Engineer: The binder covers the active-site face of a phosphotyrosine protein phosphatase I domain-containing protein, where tyrosine-bearing loops lie beside a patch of charged residues.

The target reads: MSGKTSVLFVCLGNICRSTMAEGTFRDLVKKEPAYQEKIGRIDSCGTGAYHVGDEPDDRTMSTLEANGITDYTHAARKFSPKDFDTFDYIFAMDKSNLSDLQRLQRQKPDSKAKVMLYGEYSGKGKAEVVTDPYYGGRDGFSKAYEQCMRFGKEFLKEIVDGEE

The starting design, a helical minibinder, reads: MEELLKKYANSPHFKYFKKEVRVLENYQKKVGSSEEGDEEFMRTARIRLAYFMRAAEGGDDDDESYYLDFAFSDEGEELLKELLKRV

Modelled complex:
Amino acid sequence: MSGKTSVLFVCLGNICRSTMAEGTFRDLVKKEPAYQEKIGRIDSCGTGAYHVGDEPDDRTMSTLEANGITDYTHAARKFSPKDFDTFDYIFAMDKSNLSDLQRLQRQKPDSKAKVMLYGEYSGKGKAEVVTDPYYGGRDGFSKAYEQCMRFGKEFLKEIVDGEE
Amino acid sequence: MEELLKKYANSPHFKYFKKEVRVLENYQKKVGSSEEGDEEFMRTARIRLAYFMRAAEGGDDDDESYYLDFAFSDEGEELLKELLKRV
Repeated sequence: MSGKTSVLFVCLGNICRSTMAEGTFRDLVKKEPAYQEKIGRIDSCGTGAYHVGDEPDDRTMSTLEANGITDYTHAARKFSPKDFDTFDYIFAMDKSNLSDLQRLQRQKPDSKAKVMLYGEYSGKGKAEVVTDPYYGGRDGFSKAYEQCMRFGKEFLKEIVDGEE
Repeated sequence: MEELLKKYANSPHFKYFKKEVRVLENYQKKVGSSEEGDEEFMRTARIRLAYFMRAAEGGDDDDESYYLDFAFSDEGEELLKELLKRV
């Protein structure tokens, strides 16, 4: 019984954005003993099942590797209602992810998990979404990496460093 | 509708939309059709439409609600059905 905070990242397919968030967050926690003592389970999943069993998108993995994160692996999985019991924070990448999670949470009246946009931890005074980079948009996977790093740092600052 | 369909069917981003629809179709064939599965297919396809439209328009993070609202409207459903004929 560690009293540790467990964190889940959720997007649609669990191959691009939520795996970027998980990979970056695991790296942030791995590098700091204080974070390791405070953070418990770290995982990601998708609101859709159509990529279940797949590895992350090659572009997600390439982006993580280019930034020195070389030990991340994952097999896509679908969000399960049991995740509301396992995780303290369930971070949606965008508003459609959030809407799906909120609908599912209404079906579980004793749920204590905090469901919110990851980008509420934007550090810029305005919440952000992590836009699906799959379509080859200009800001693509590099933007998702920068966002996930920034959000993760802000979250960890609040829950680990920011004891009041 | 004809102007919207022409715009998005001719977008260079349409090839990525088609690829994701094929992945979704292949998954549905693998697990078998059901009423629940057909509804999930359409919901996922509407979300993919919103992502595609945003990419094609060069929209930023603030535009997500607009594209999602459109994708779940009657007009968005009509556009989706027409685009699916071209997948």

How do they fit together?

Analyst: Every structure and outcome here is computed, with nothing measured in an assay. The binder's second helix lies against target Tyr50, Tyr134 and Tyr135. Its third helix crosses target Leu12 and reaches Arg17, while the following loop and fourth helix meet the charged patch around target Lys95 and Lys126.

Engineer: The first step is p.Ala55Ser. Binder Ala55, in the third helix, rests against target Tyr135. What does adding a hydroxyl do?

Analyst: The ranking hardly moves, so the starting design remains the running best. Serine keeps the Tyr135 contact, and some packing lost elsewhere carries no evident cost.

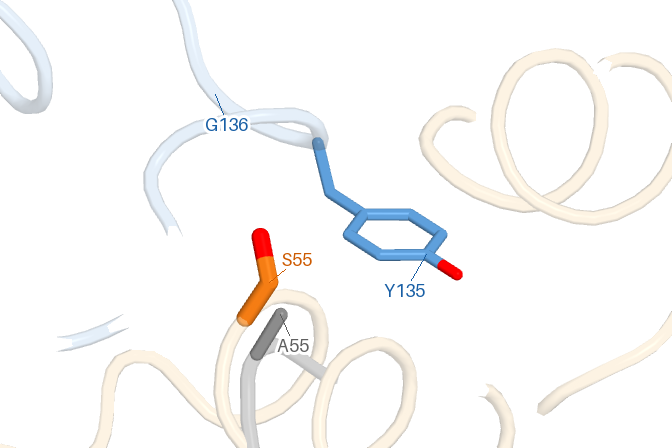
The change p.Ala55Ser near target Tyr135 and Gly136, with the old side chain gray, the new one orange and target residues blue. Throughout, dashed lines are the polar contacts of just the one model drawn; the text follows the consensus of the predictions, so the two can differ.

Engineer: What about p.Glu20Ser/p.Arg43Glu? Binder Glu20, in the second helix, hydrogen-bonds to target Tyr134. Binder Arg43, in the third, forms a salt bridge with target Asp100, close to the like-charged Arg103.

Analyst: That pair ranks far worse and is dropped. The binder cannot be placed reliably, so its new contacts are unknown. Shortening one side chain and reversing the other's charge could each break a useful polar link.

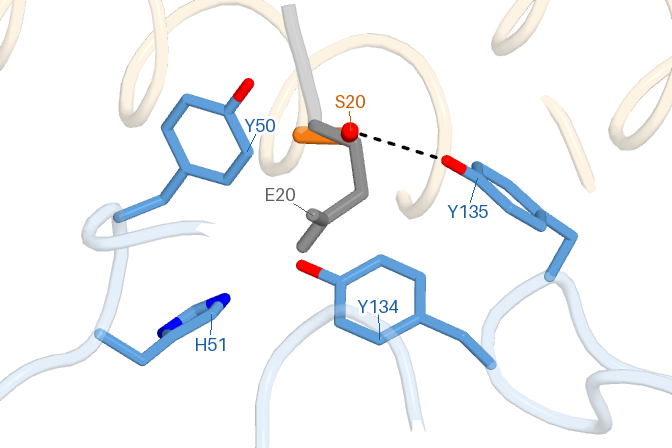
The change p.Glu20Ser with target Tyr50, His51, Tyr134 and Tyr135.

Engineer: Binder His13, in the second helix, touches target Tyr135. How does p.His13Met fare?

Analyst: It comes out level with the running best and is not kept. Methionine touches the same tyrosine, suggesting that this contact does not need histidine's ring.

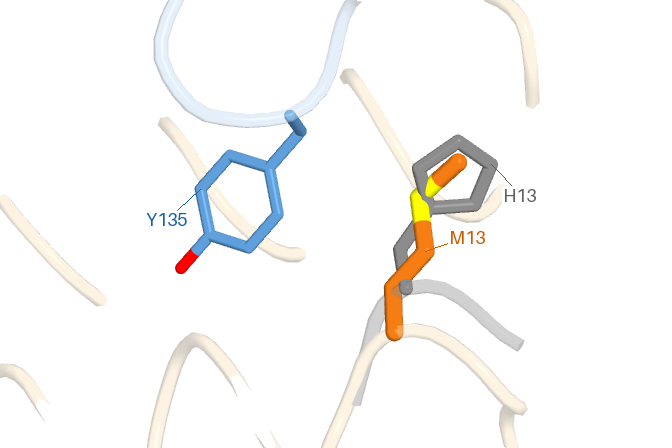
The change p.His13Met beside target Tyr135.

Engineer: Next is p.Phe52Tyr/p.Glu64Asn. Binder Phe52, in the third helix, leans on target Tyr135. Binder Glu64, in the fourth, sits against target Asp94 despite their like charges and hydrogen-bonds to the backbone of Lys95 and Ser96.

Analyst: The variant underperforms in silico and is set aside. No dependable pose emerges. Asparagine may be too short to reach that backbone, though this step cannot separate the two changes.

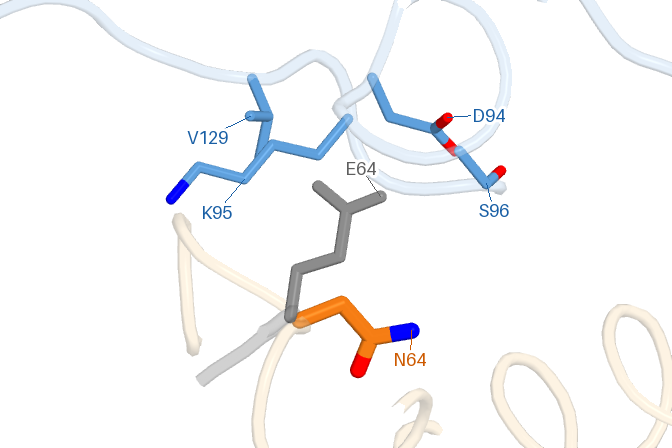
The change p.Glu64Asn with target Asp94, Lys95 and Ser96.

Engineer: And p.Arg54Lys/p.Glu64Leu? That replaces the same backbone-bonding glutamate, along with a third-helix arginine that contacts target Thr131.

Analyst: It ranks worse, so the starting design stands. The placement is again uncertain. A leucine side chain cannot accept hydrogen bonds, which is a plausible cause, but the lysine may contribute.

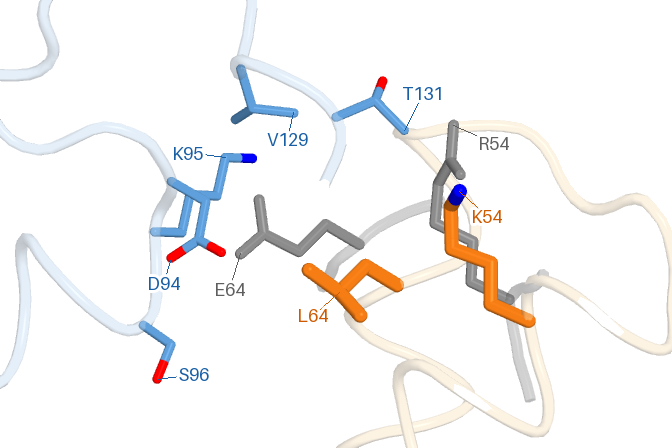
The changes p.Arg54Lys/p.Glu64Leu near target Asp94, Lys95, Ser96 and Thr131.

Engineer: In the second helix, binder His13 touches target Tyr135 and binder Leu24 touches target Tyr50. What happens with p.His13Gln/p.Leu24Tyr?

Analyst: The modelled interface improves, and this becomes the running best. Both new residues keep their predecessors' partners. Binder Arg48 gains contact with target Tyr50 and loses its salt bridge to Asp132, while binder Thr44 slips off Tyr50. Pairing aromatic rings may help, but the contacts do not clearly explain the gain or assign it to either change.

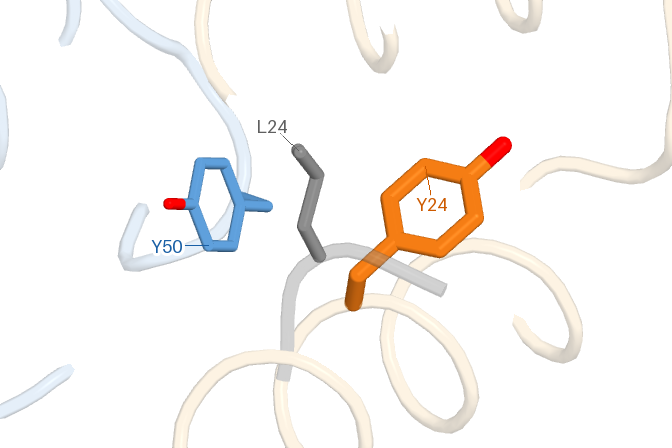
The change p.Leu24Tyr beside target Tyr50.

Engineer: Binder Tyr51, in the third helix, sits among target Leu12, Asp94, Asp132 and Tyr135, hydrogen-bonding to Arg17 and Asp94. What comes of p.Tyr51Leu?

Analyst: It is predicted to weaken binding greatly and is rejected. There is no trustworthy pose to inspect. Leucine lacks both the ring and the hydroxyl, so it probably can neither fill this pocket nor satisfy its polar groups.

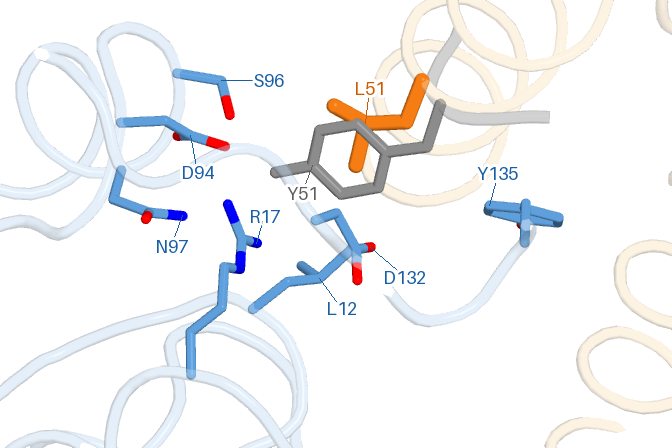
The change p.Tyr51Leu among target Leu12, Arg17, Asp94, Asp132 and Tyr135.

Engineer: Consider p.Asp62Val/p.Glu64Arg. Asp62, in the binder's loop, forms a salt bridge with target Lys126, and binder Glu64 still holds the target backbone at Lys95 and Ser96.

Analyst: This underperforms badly in silico, leaving the running best as it is. The binder finds no settled position. Removing two acids and adding a positive charge likely suits the target's nearby lysines poorly.

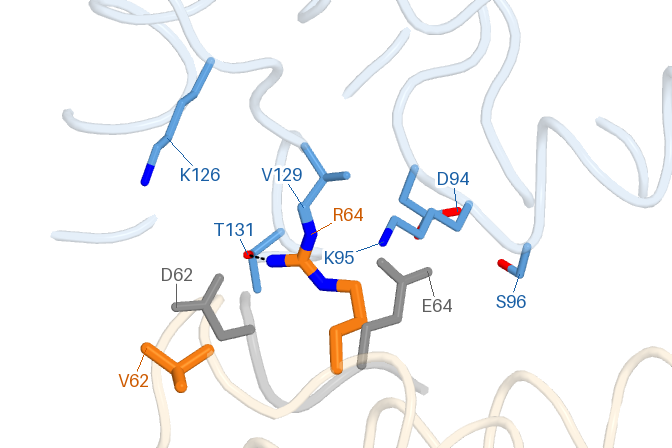
The changes p.Asp62Val/p.Glu64Arg with target Asp94, Lys95, Ser96 and Lys126.

Engineer: Binder Thr44, in the third helix, currently contacts target Leu12. How about p.Thr44Ile?

Analyst: It ranks better and is carried forward. Isoleucine touches both Leu12 and Tyr50 on the target. It branches like threonine but is larger and nonpolar, which probably suits the hydrophobic space between them. A salt bridge from binder Glu40 to target Lys78 disappears without cancelling the gain.

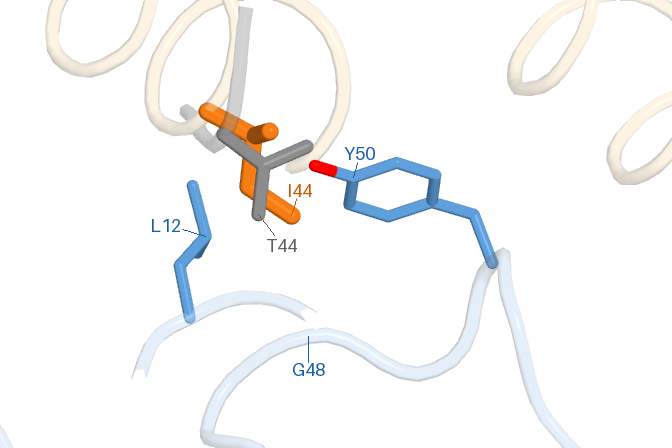
The change p.Thr44Ile with target Leu12, Gly48 and Tyr50.

Engineer: Then comes p.Tyr24Met/p.Arg48Ile. Binder Tyr24 lies against target Tyr50, and binder Arg48, in the third helix, now just contacts target Leu12.

Analyst: The modelled interface improves greatly, and both changes enter the running best. Met24 stays on target Tyr50, while Ile48 meets target Tyr135. Binder Glu20 gains packing against target Tyr50 and His51, and binder Tyr16 against target Gly136, although binder Gln13 leaves Tyr135. Replacing an arginine that has no salt bridge may spare the cost of burying a charge, and methionine may let the helix settle closer. The credit belongs to the pair.

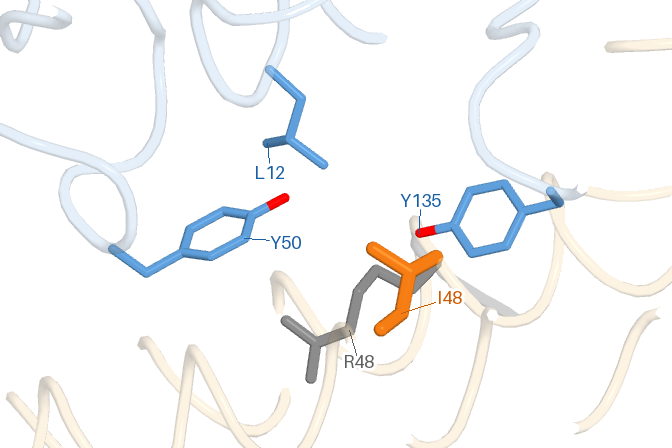
The change p.Arg48Ile with target Leu12, Tyr50 and Tyr135.

Engineer: Binder Ile44 spans target Leu12 and Tyr50. What does p.Ile44Arg do?

Analyst: The modelled interface deteriorates sharply, so isoleucine stays. Arginine keeps those partners, hydrogen-bonds to target Thr47 and forms a salt bridge with Asp100. However, binder Glu20 loses target Tyr50, and binder Ile47 loses target Leu12. The new polar links apparently fail to repay the disturbed packing and the cost of a charge in a hydrophobic spot.

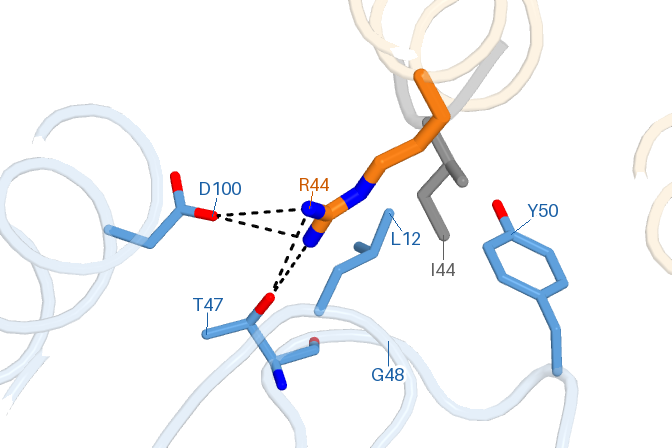
The change p.Ile44Arg with target Leu12, Thr47, Tyr50 and Asp100.

Engineer: What about p.Met24Leu/p.Glu25Gln in the second helix? Binder Met24 touches target Tyr50, while its neighbour Glu25 has no consistent partner on the target.

Analyst: The ranking is essentially unchanged, and neither change is kept. Leucine covers Tyr50 too, and glutamine makes no lasting target contact, which may be why so little shifts.

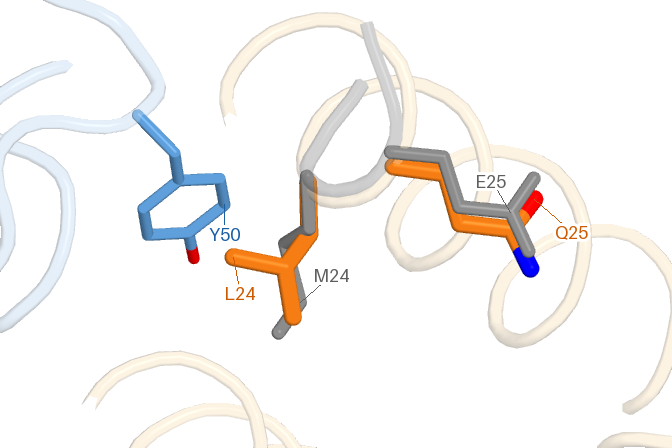
The changes p.Met24Leu/p.Glu25Gln with target Tyr50.

Engineer: Binder Lys19, in the second helix, only grazes target Tyr134, and binder Phe52 rests on target Tyr135. How does p.Lys19Arg/p.Phe52Tyr compare?

Analyst: It roughly ties with the running best, which stays. Arg19 hydrogen-bonds to target Tyr134 and Tyr52 retains target Tyr135, but binder Glu20 loses target Tyr50 and binder Tyr16 loses target Gly136. Gains and losses may cancel.

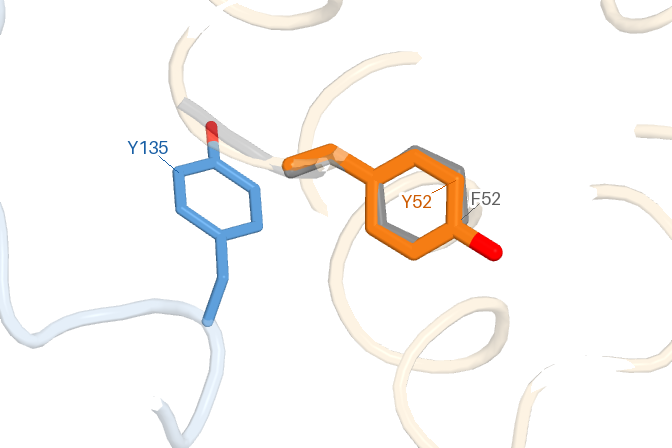
The change p.Phe52Tyr beside target Tyr135.

Engineer: And p.Met24Leu alone, at that contact with target Tyr50?

Analyst: Predicted binding holds steady, so methionine remains. Leucine again lies against Tyr50, and either nonpolar side chain seems adequate. This also suggests that p.Glu25Gln hides no real effect in the earlier pair.

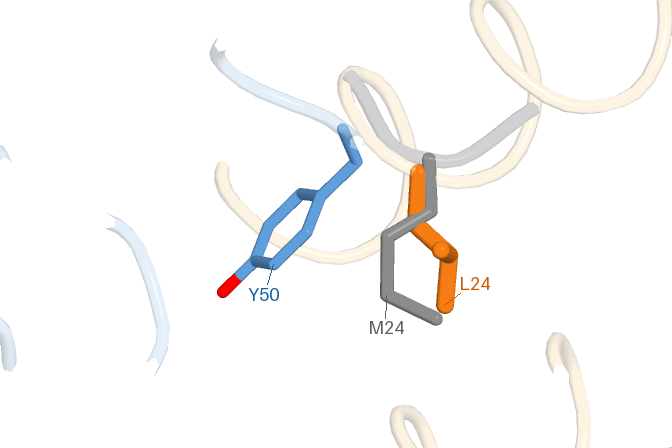
The change p.Met24Leu beside target Tyr50.

Engineer: Take p.Glu20Lys/p.Tyr51Phe. Binder Glu20 now hydrogen-bonds to target Tyr50, His51 and Tyr134, and binder Tyr51 to target Arg17 and Asp94.

Analyst: Together they are predicted to weaken binding severely, and are discarded. The variant has no reliable pose. Lysine cannot accept glutamate's hydrogen bonds and phenylalanine lacks the hydroxyl, so either change or both could be responsible.

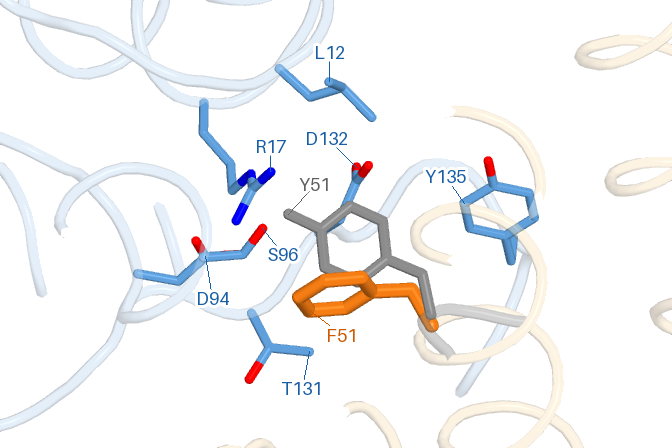
The change p.Tyr51Phe, laid onto the earlier design's pose, with target Arg17, Asp94, Asp132 and Tyr135.

Engineer: What does p.Glu64Leu do by itself? The binder's glutamate sits near the like-charged target Asp94 while bonding to the backbone of Lys95 and Ser96.

Analyst: It ranks worse and is not adopted. Leucine touches only Asp94. The lost backbone hydrogen bonds seem to matter more than any relief from repulsion, which fits the earlier pairs that put asparagine, leucine or arginine here.

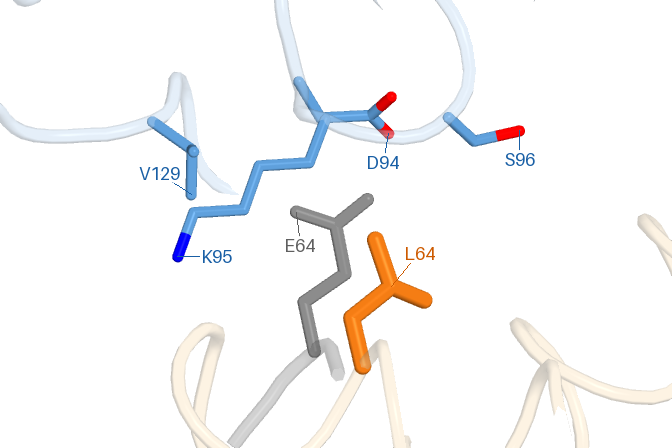
The change p.Glu64Leu with target Asp94, Lys95, Ser96 and Val129.

Engineer: How about p.Glu20Pro/p.Ala55Glu? Binder Glu20 links target Tyr50, His51 and Tyr134, and binder Ala55 sits against target Tyr135.

Analyst: The pair underperforms by a wide margin in silico and is dropped. No pose is firm enough to read. Proline removes the carboxylate and may distort the helix, while glutamate may crowd Tyr135.

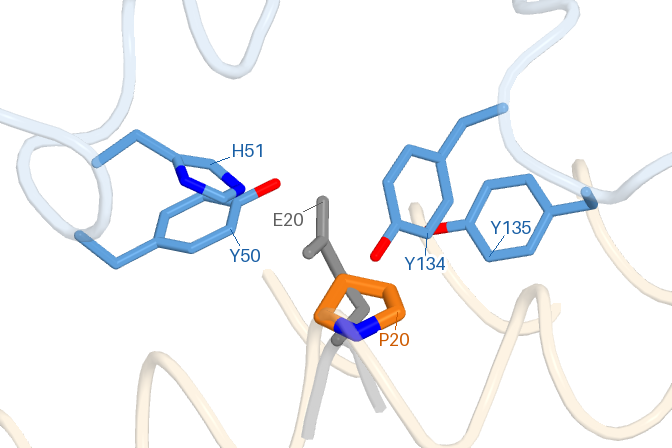
The change p.Glu20Pro, laid onto the earlier design's pose, with target Tyr50, His51, Tyr134 and Tyr135.

Engineer: Which design comes out best overall?

Analyst: The one carrying p.His13Gln/p.Leu24Met/p.Thr44Ile/p.Arg48Ile. It ranks far better than the start, and its interface is predicted with confidence.

Its sequence is: MEELLKKYANSPQFKYFKKEVRVMENYQKKVGSSEEGDEEFMRIARIILAYFMRAAEGGDDDDESYYLDFAFSDEGEELLKELLKRV

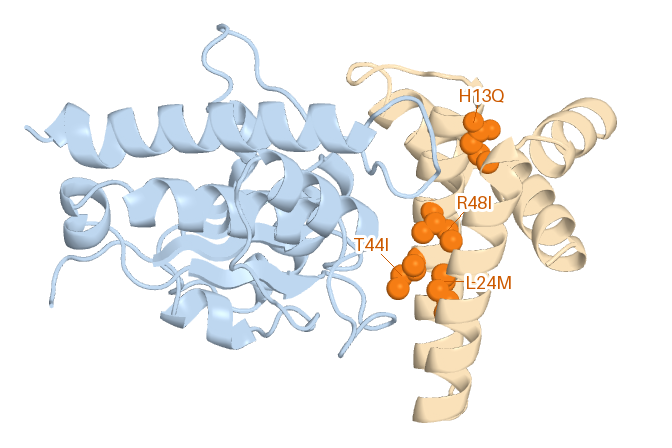
The whole final complex, with the target pale blue, the binder pale orange and side chains that differ from the start as orange spheres.

Engineer: So what does this target want from a binder?

Analyst: The predictions favor nonpolar side chains over target Leu12, Tyr50 and Tyr135. That means isoleucine at binder position 44 and, on the evidence of a paired change, isoleucine at 48 with methionine at 24, where leucine serves about as well.

They also favor keeping the polar anchors. Binder Tyr51 reaches target Arg17 and Asp94, and binder Glu64 holds the target backbone at Lys95 and Ser96, each supported by a single change. Binder Glu20 ties together target Tyr50, His51 and Tyr134, while binder Arg43 and Asp62 pair with target Asp100 and Lys126. These three look worth keeping, though they are only ever replaced alongside another residue.

Binder positions 13 and 25 appear more forgiving, and 55 accepts serine. The predictions argue against arginine at 44, leucine at 51 and giving up the glutamates at 20 and 64. Extra hydrogen bonds and salt bridges are not expected to help when they disturb the packing around target Leu12 and Tyr50.